# Design review of a nanobody against a Priestia DUF2087 protein

The starting design is a nanobody that sits across the helices and loops of a DUF2087 domain-containing protein from Priestia.

Target sequence: MYIDKYQISEEEIKKVLNIYFKEERLIQIPKKEKKRVIILLYISRKFQKNTYYTEKEVNEILKDVFEDFVMIRRYLIDYKFLNRNKEGTKYRVVNI

Starting design: EVQLVESGGGLVQPGGSLTLSCAASGFKVSRYMMAWYRQAPGKKRELVAGIVNKRYINYMDSVKGRFTISRDNAKNSVYLQMNSLRAEDTAVYYCARDSLLGRYGDEFLHWGQGTLVTVSS

Backbone model:
């Protein structure tokens, strides 16, 4: 998993969140992968474990985070923080 | 320095209501999973309610429909509205914050000194 590649201290997490979030909204998606992993992991914690979501429900959560919520949803899937079935009808946060 | 200060506890009759407040400093409540725990004499501390955002709120079964957790980001505070109180709700109530990102687990590492709620005639 991507998170296993990086050593991430709590101080680095706080720095990244302070830079990239204003209130509860993401200002921009980080260009460097390590920072992007931190942001995506933080966003993934907004989803309840052991819960299936429809795509609409996922979008409603992500709309509160970033204007281009579709891009965030794709990142969450690609980085394997979120799983979906082939039909795109069921989403679930990946247990790390 | 992270600080969580609970207030609003007291003595109340069965069926009564109380509002607990948790004033936070040293961090933004909006970034963390915030929770209320309680501990009755001789019992383990148990999770009462948790909040991450408006779409992620959990309650223990025995308080569902009676208690409401909420958050005011501008005041950096978390609240627990307790209605229809019962004798079994008697406990010290603690406000708690998880670690940032949970370090891959749900572990609440910080909480306050607590506020006592006594439900008795």
């Amino acid at each position: 998993m991507y998170i296993d590649k990086y050593q991430i201290s709590e101080e680095e997490i706080k720095k990244v969140l302070n830079i990239y979030f204003k209130e509860e909204r993401l200002i921009q998606i980080p260009k460097k992968e390590k920072k992007r992993v931190i942001i995506l992991l933080y966003i993934s914690r907004k989803f309840q474990k052991n819960t299936y979501y429809t795509e609409k429900e996922v979008n409603e959560i992500l709309k509160d985070v970033f204007e281009d919520f579709v891009m965030i949803r794709r990142y969450l899937i690609d980085y394997k923080f979120l799983n979906r079935n082939k039909e795109g009808t069921k989403y679930r946060v990946v247990n790390i | 320095e992270v600080q969580l200060v609970e207030s609003g506890g007291g003595l109340v009759q069965p069926g009564g209501s109380l509002t607990l407040s948790c004033a936070a400093s040293g961090f933004k409540v909006s970034r963390y999973m915030m929770a209320w725990y309680r501990q009755a004499p001789g019992k383990k501390r148990e999770l009462v309610a948790g909040i991450v955002n408006k779409r992620y709120i959990n309650y223990m079964d025995s308080v569902k429909g009676r208690f409401t957790i909420s958050r005011d980001n501008a005041k950096n505070s978390v609240y627990l509205q307790m209605n229809s109180l019962r004798a079994e709700d008697t406990a010290v109530y603690y406000c708690a914050r998880d670690s940032l990102l949970g370090r891959y687990g749900d572990e609440f590492l910080h909480w306050g000194q607590g506020t006592l709620v006594t439900v008795s005639s």

Numbering is sequential along each chain, not by an antibody scheme. In the binder's CDR1, Arg31 lies against target Leu17 and Tyr42. In CDR2, Arg55 pairs with target Glu60, and Tyr56 rests on target Phe47 and Gln48. CDR3 sets Leu100 and Leu101 around target Ile13 and pairs Asp98 with target Arg45.

All structures and binding effects here are computed, not measured, and may be mistaken. Each mutant is made from the baseline, the best design so far, and compared with it.

1. With asparagine in place of Ser30 and aspartate in place of Gly102, interaction with the target is predicted to be strongly disfavoured. In the baseline, Ser30 rests against target Glu24 and Gly102 grazes target Arg45. The mutant cannot be placed reliably, and this pairing alone does not separate the two effects.

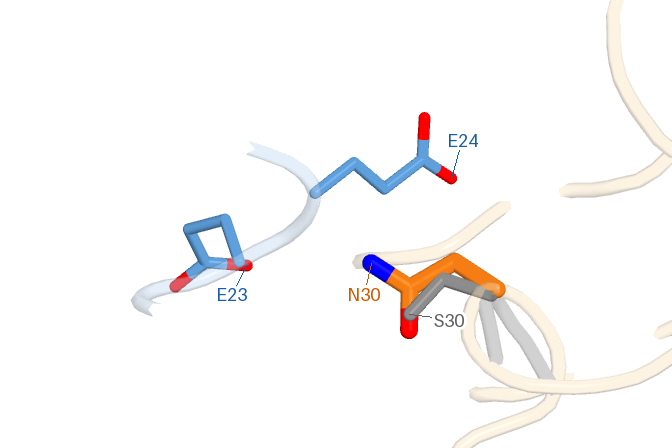
Asparagine in place of Ser30, overlaid near target Glu23 and Glu24, with the old side chain gray, the new one orange and target residues blue. These views use one predicted model apiece and draw its polar contacts as dashes; the text counts only contacts that most of the models share.

2. Were the binder to take on aspartate in place of Leu101, the expected result would be a large loss of binding. The leucine nestles among target Ile13, Leu41 and Tyr42, and its backbone hydrogen-bonds to target Arg45. No dependable pose emerges with aspartate, probably because burying a charge in this hydrophobic patch is costly.

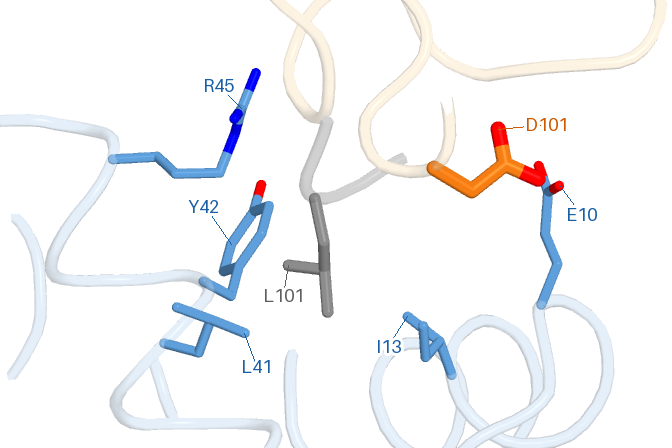
Aspartate in place of Leu101, overlaid near target Ile13, Leu41, Tyr42 and Arg45.

3. With leucine in place of Arg55 and aspartate in place of Gly102, the design is modelled as a far inferior binder. Arg55 lies along target Glu60 and Ile61, and leucine cannot keep its salt bridge to the glutamate. The mutant's placement is uncertain, and either mutation could be responsible.

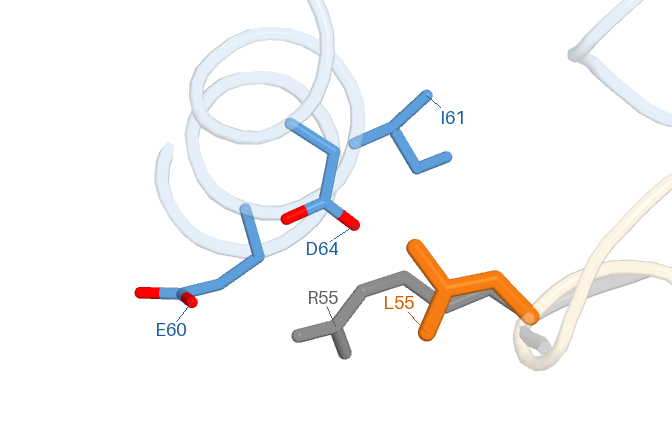
Leucine in place of Arg55, overlaid near target Glu60, Ile61 and Asp64.

4. With lysine in place of Arg55 and phenylalanine in place of Tyr56, computed binding is heavily disfavoured. Both look conservative: lysine keeps the charge facing target Glu60, and phenylalanine keeps a ring for target Phe47 and Gln48. Arginine's reach or tyrosine's hydroxyl may matter, but no trustworthy structure shows which.

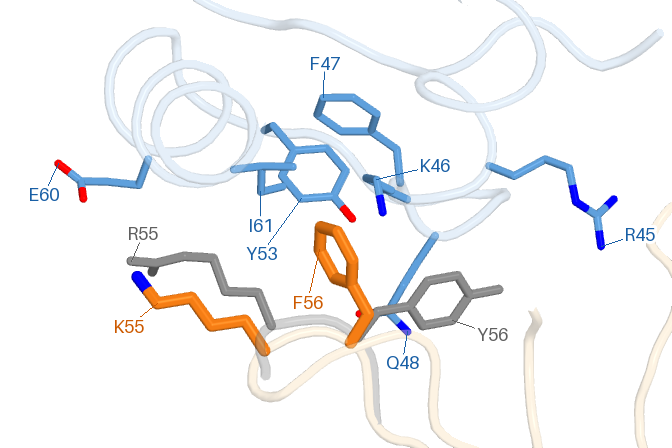
Lysine and phenylalanine in place of Arg55 and Tyr56, overlaid near target Phe47, Gln48 and Glu60.

5. Taking on glutamate in place of Tyr56 and phenylalanine in place of Tyr104 would bring a large predicted loss of binding. The first trades the ring on target Phe47 for a charge, while the second removes a hydroxyl from the side chain touching target Ile3 and Ile96. The first is chemically harsher, but the mutant has no settled pose to implicate it.

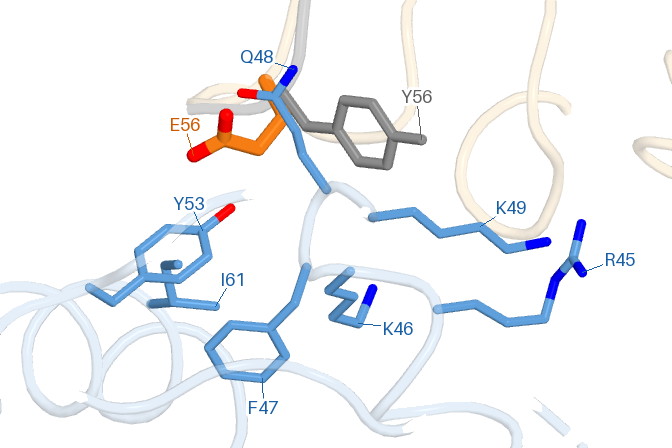
Glutamate in place of Tyr56, overlaid near target Lys46, Phe47 and Gln48.

6. With only aspartate in place of Gly102, the design is expected to prove a far inferior binder. Although target Arg45 is close enough to suggest a salt bridge, no convincing pose forms. CDR3 may need glycine's small size or backbone freedom here. This mutation alone could account for mutants 1 and 3.

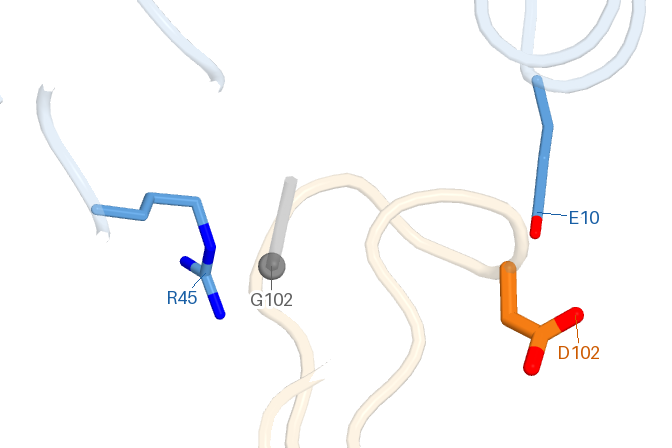
Aspartate in place of Gly102, overlaid near target Glu10 and Arg45.

7. With proline in place of Asn53 and phenylalanine in place of Tyr56, the modelled interaction is strongly disfavoured. Asn53 hydrogen-bonds to the backbone of target Lys46, whereas proline has no donor and constrains its loop. The pose is unresolved. Phe56 also appears in mutant 4, but neither mutant isolates it.

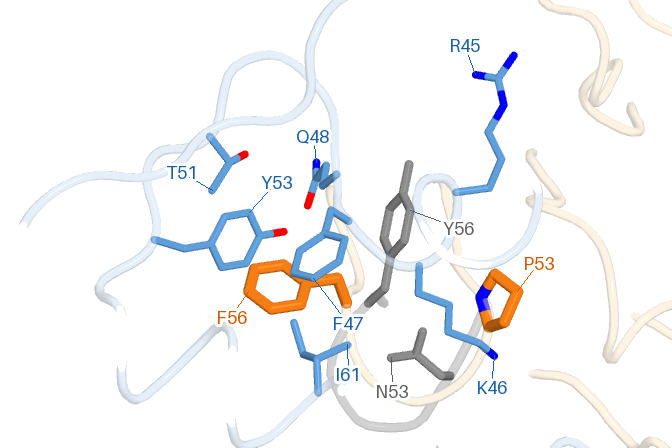
Proline and phenylalanine in place of Asn53 and Tyr56, near target Lys46, Phe47 and Gln48.

8. Were the binder to carry lysine in place of Tyr32 and glutamate in place of Asp106, predicted binding would fall sharply. Tyr32 only brushes target Lys14, as Asp106 does target Arg45. Repulsion between the lysines is conceivable, but such light contacts do not explain why the mutant lacks a clear pose.

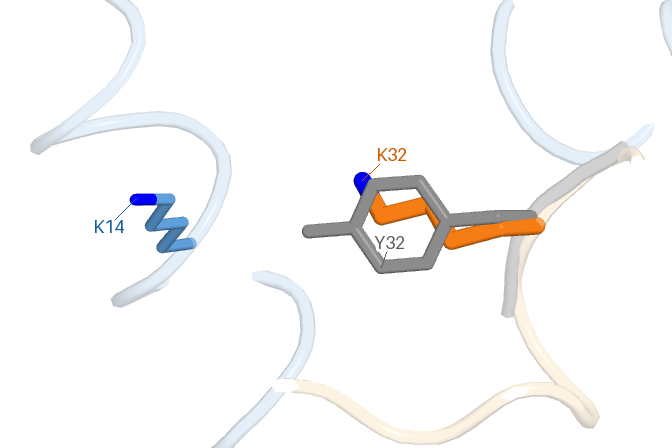
Lysine in place of Tyr32, overlaid near target Lys14.

9. With asparagine installed in place of both Ser30 and Arg103, the design is computed to be a much poorer binder. Ser30 touches target Glu24, while Arg103 has no lasting partner on the target. Without a reliable pose the cause stays open, and the starting design remains the baseline.

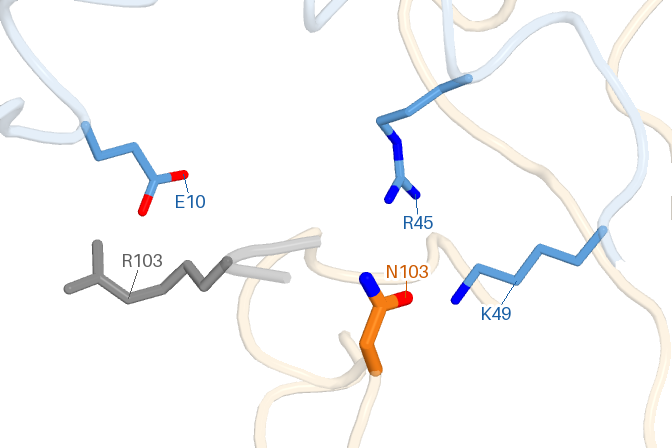
Asparagine in place of Arg103, overlaid near target Glu10, Arg45 and Lys49.

10. With tryptophan in place of Arg31, interaction is predicted to be strongly favoured. Arginine touches target Leu17 and Tyr42 and hydrogen-bonds to target Asn18. The indole spreads over target Lys14, Leu17 and Asn18, a helical face that plausibly suits a broad ring. Binder Tyr32 gains a hydrogen bond to target Glu10, and the backbones of Ser30 and Ser99 bond to target Tyr42 and Arg45 respectively. Binder Asn53 and Asn58 lose their hydrogen bonds, and Leu101 leaves target Leu41. This mutant becomes the baseline.

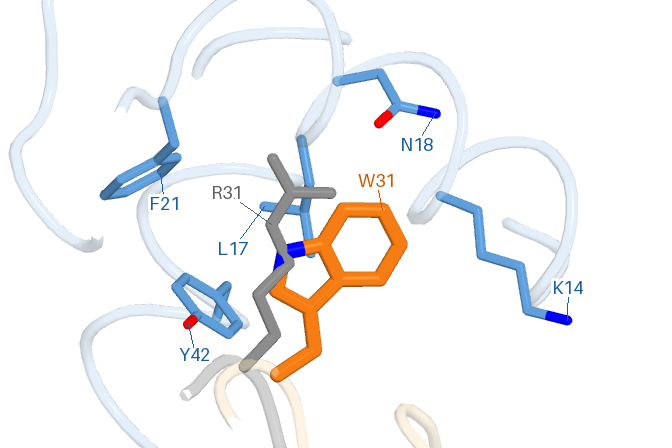
Tryptophan in place of Arg31, near target Lys14, Leu17, Asn18 and Tyr42.

11. Adopting valine in place of Met34 and histidine in place of Arg55 would give an expected improvement in binding. Arg55 by now forms salt bridges with target Glu60 and Asp64. Histidine exchanges these for a hydrogen bond to Asp64 while staying against target Glu60 and Ile61. Position 34 has no stable target contact but could act indirectly, so neither mutation takes sole credit. Both carry forward.

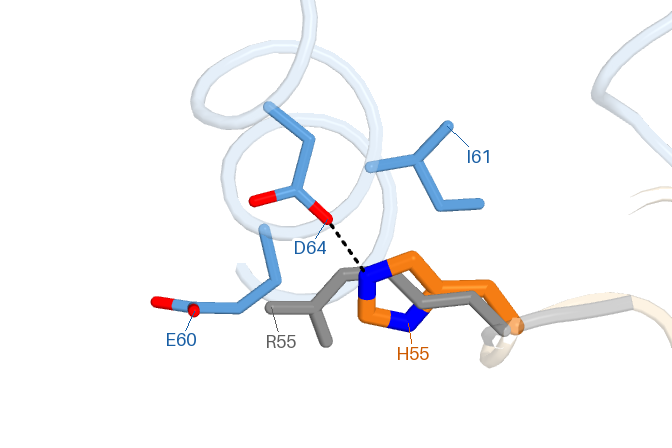
Histidine in place of Arg55, near target Glu60, Ile61 and Asp64.

12. With phenylalanine in place of Arg103, the design is predicted to prove a roughly equivalent binder. Arginine skims target Arg45, Lys49, Asn95 and Ile96, whereas the ring settles on target Lys49, Val93, Asn95 and Ile96. The closer packing brings no evident benefit, and the baseline keeps arginine.

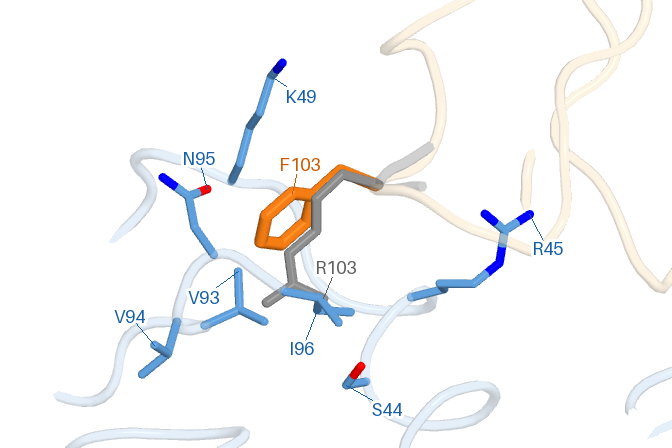
Phenylalanine in place of Arg103, near target Lys49, Val93, Asn95 and Ile96.

13. With tryptophan in place of Tyr56 and methionine in place of Arg103, computed binding is disfavoured. Tryptophan covers target Lys46, Phe47 and Gln48 as tyrosine does, methionine reaches target Lys49 and Val93, and binder His55 gains a hydrogen bond to the backbone of target Glu60. These contacts do not explain the decline, and neither mutation is kept.

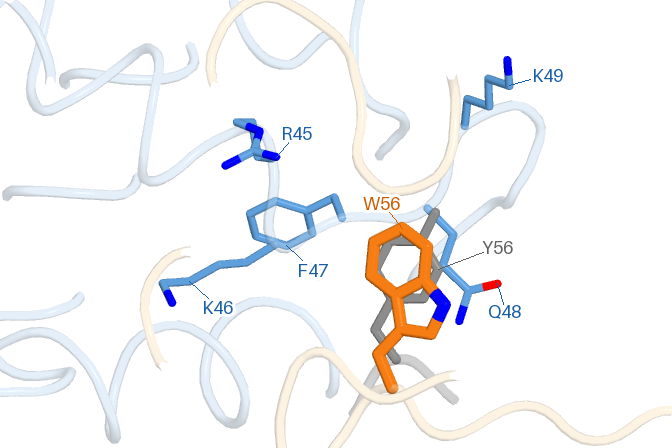
Tryptophan in place of Tyr56, near target Lys46, Phe47 and Gln48.

14. Were the binder to take on leucine in place of Met33 and aspartate in place of Tyr104, modelled binding would improve. Position 33 grazes target Arg45 either way, while aspartate gives up tyrosine's packing on that residue. The backbone of binder Trp31 now hydrogen-bonds to Arg45, and Glu107 replaces Asp106 as the binder's salt-bridge partner for target Lys49. The benefit may therefore be indirect. Both mutations enter the baseline.

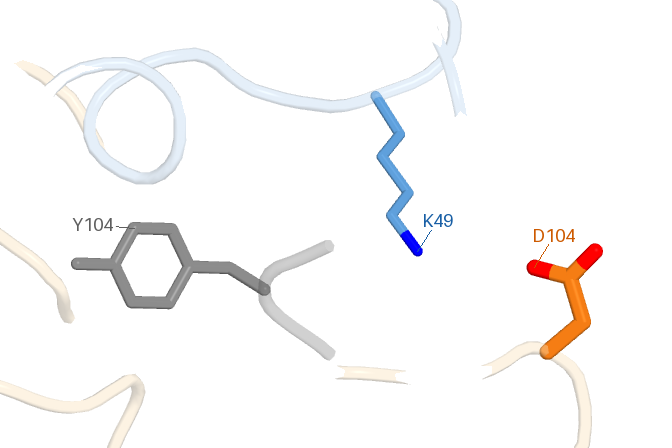
Aspartate in place of Tyr104, near target Lys49, with the earlier binder overlaid.

15. With arginine back in place of Trp31, the design is expected to be an inferior binder. Arginine keeps target Leu17 and Tyr42 and hydrogen-bonds to target Asn18, but loses target Lys14 and Arg45. The hydrogen bonds from binder Ser30 and Tyr32 also go, as does the salt bridge from framework Arg71 to target Glu24. Tryptophan seems to position its neighbours, and it stays.

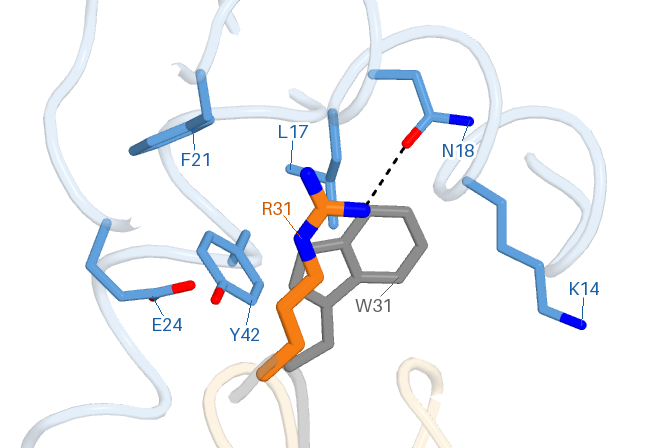
Arginine in place of Trp31, near target Leu17, Asn18 and Tyr42.

16. With valine in place of Tyr56 and glutamate in place of Asp104, the predicted interaction is heavily disfavoured. Valine still meets target Lys46, Phe47 and Gln48, and neither acid at 104 holds the target. Binder Asn58 regains its bond to target Gln48, but Ser30 and His55 lose their packing on target Glu24 and Glu60, and Trp31 its backbone bond to target Arg45. A smaller side chain at 56 may shift the binder, though glutamate could contribute. The baseline stands.

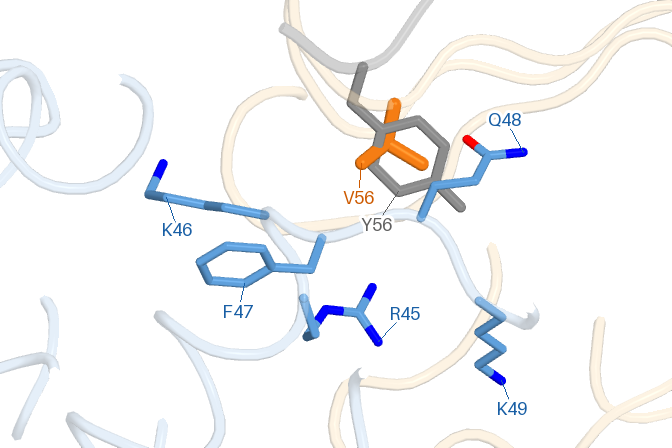
Valine in place of Tyr56, near target Lys46, Phe47 and Gln48.

17. Taking on asparagine in place of His55 and tryptophan in place of Asp98 would cause a large computed loss of binding. Asparagine retains only target Ile61, and tryptophan forfeits the salt bridge to target Arg45 without finding another partner. Binder Tyr32 and Arg97 release target Glu10, and Ser99 loses its backbone bond to Arg45. Removing the charge at 98 is a plausible cause, though not isolated. Neither mutation is kept.

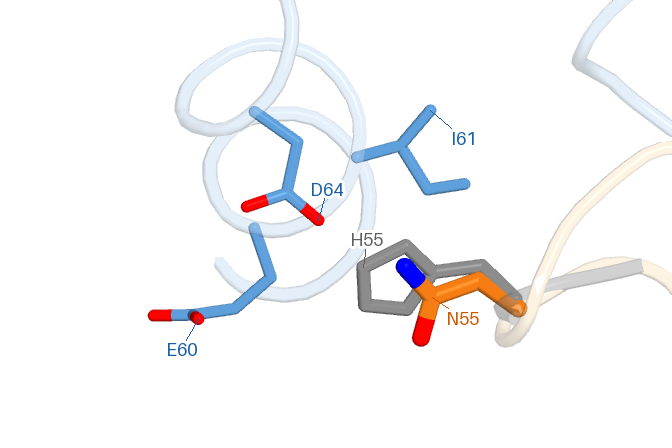
Asparagine in place of His55, near target Glu60, Ile61 and Asp64.

18. With glutamine in place of Trp31, the design is predicted to prove a far inferior binder. Glutamine touches only target Tyr42, and binder Ser30 and Tyr32 again lose their hydrogen bonds. Taken with arginine's milder decline, this suggests that position 31 rewards coverage of the helix around target Leu17. The baseline keeps tryptophan.

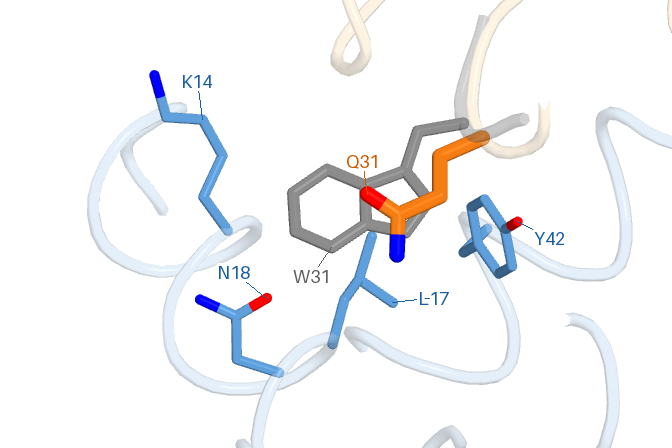
Glutamine in place of Trp31, near target Lys14, Leu17, Asn18 and Tyr42.

The best design in the series is mutant 14, which carries Trp31, Leu33, Val34, His55 and Asp104. It ranks far above the start in predicted binding, and its interface is modelled with confidence.

Final sequence: EVQLVESGGGLVQPGGSLTLSCAASGFKVSWYLVAWYRQAPGKKRELVAGIVNKHYINYMDSVKGRFTISRDNAKNSVYLQMNSLRAEDTAVYYCARDSLLGRDGDEFLHWGQGTLVTVSS

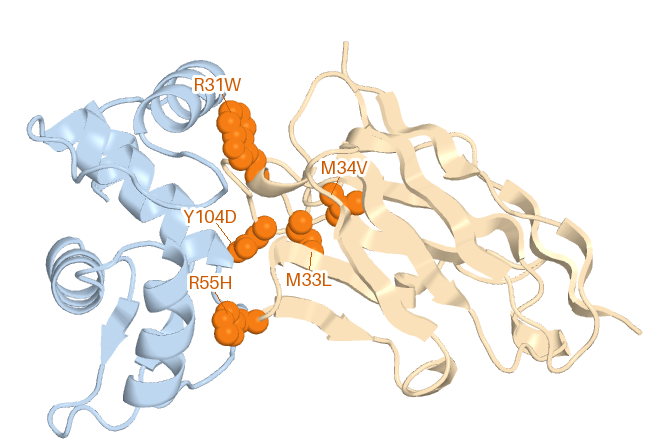
The final complex, with the target pale blue, the binder pale orange and side chains that differ from the start as orange spheres.

Against this target, the predictions most clearly favour a broad aromatic at binder position 31, covering target Lys14, Leu17, Asn18 and Tyr42. The preferred interface also has leucines at 100 and 101 around target Ile13, tyrosine at 56 along target Lys46 to Gln48, and aspartate at 98 facing target Arg45. Histidine at 55, tested only alongside Val34, meets target Glu60, Ile61 and Asp64. Complementary charges complete the site: binder Lys54, Arg71, Arg97 and Glu107 pair with target Asp64, Glu24, Glu10 and Lys49 respectively.

The predictions argue against aspartate at binder position 101 or 102, and against arginine or glutamine at 31. Every replacement of Tyr56 ranks lower, though always with a second mutation present. Aromatic packing from positions 103 and 104 appears dispensable.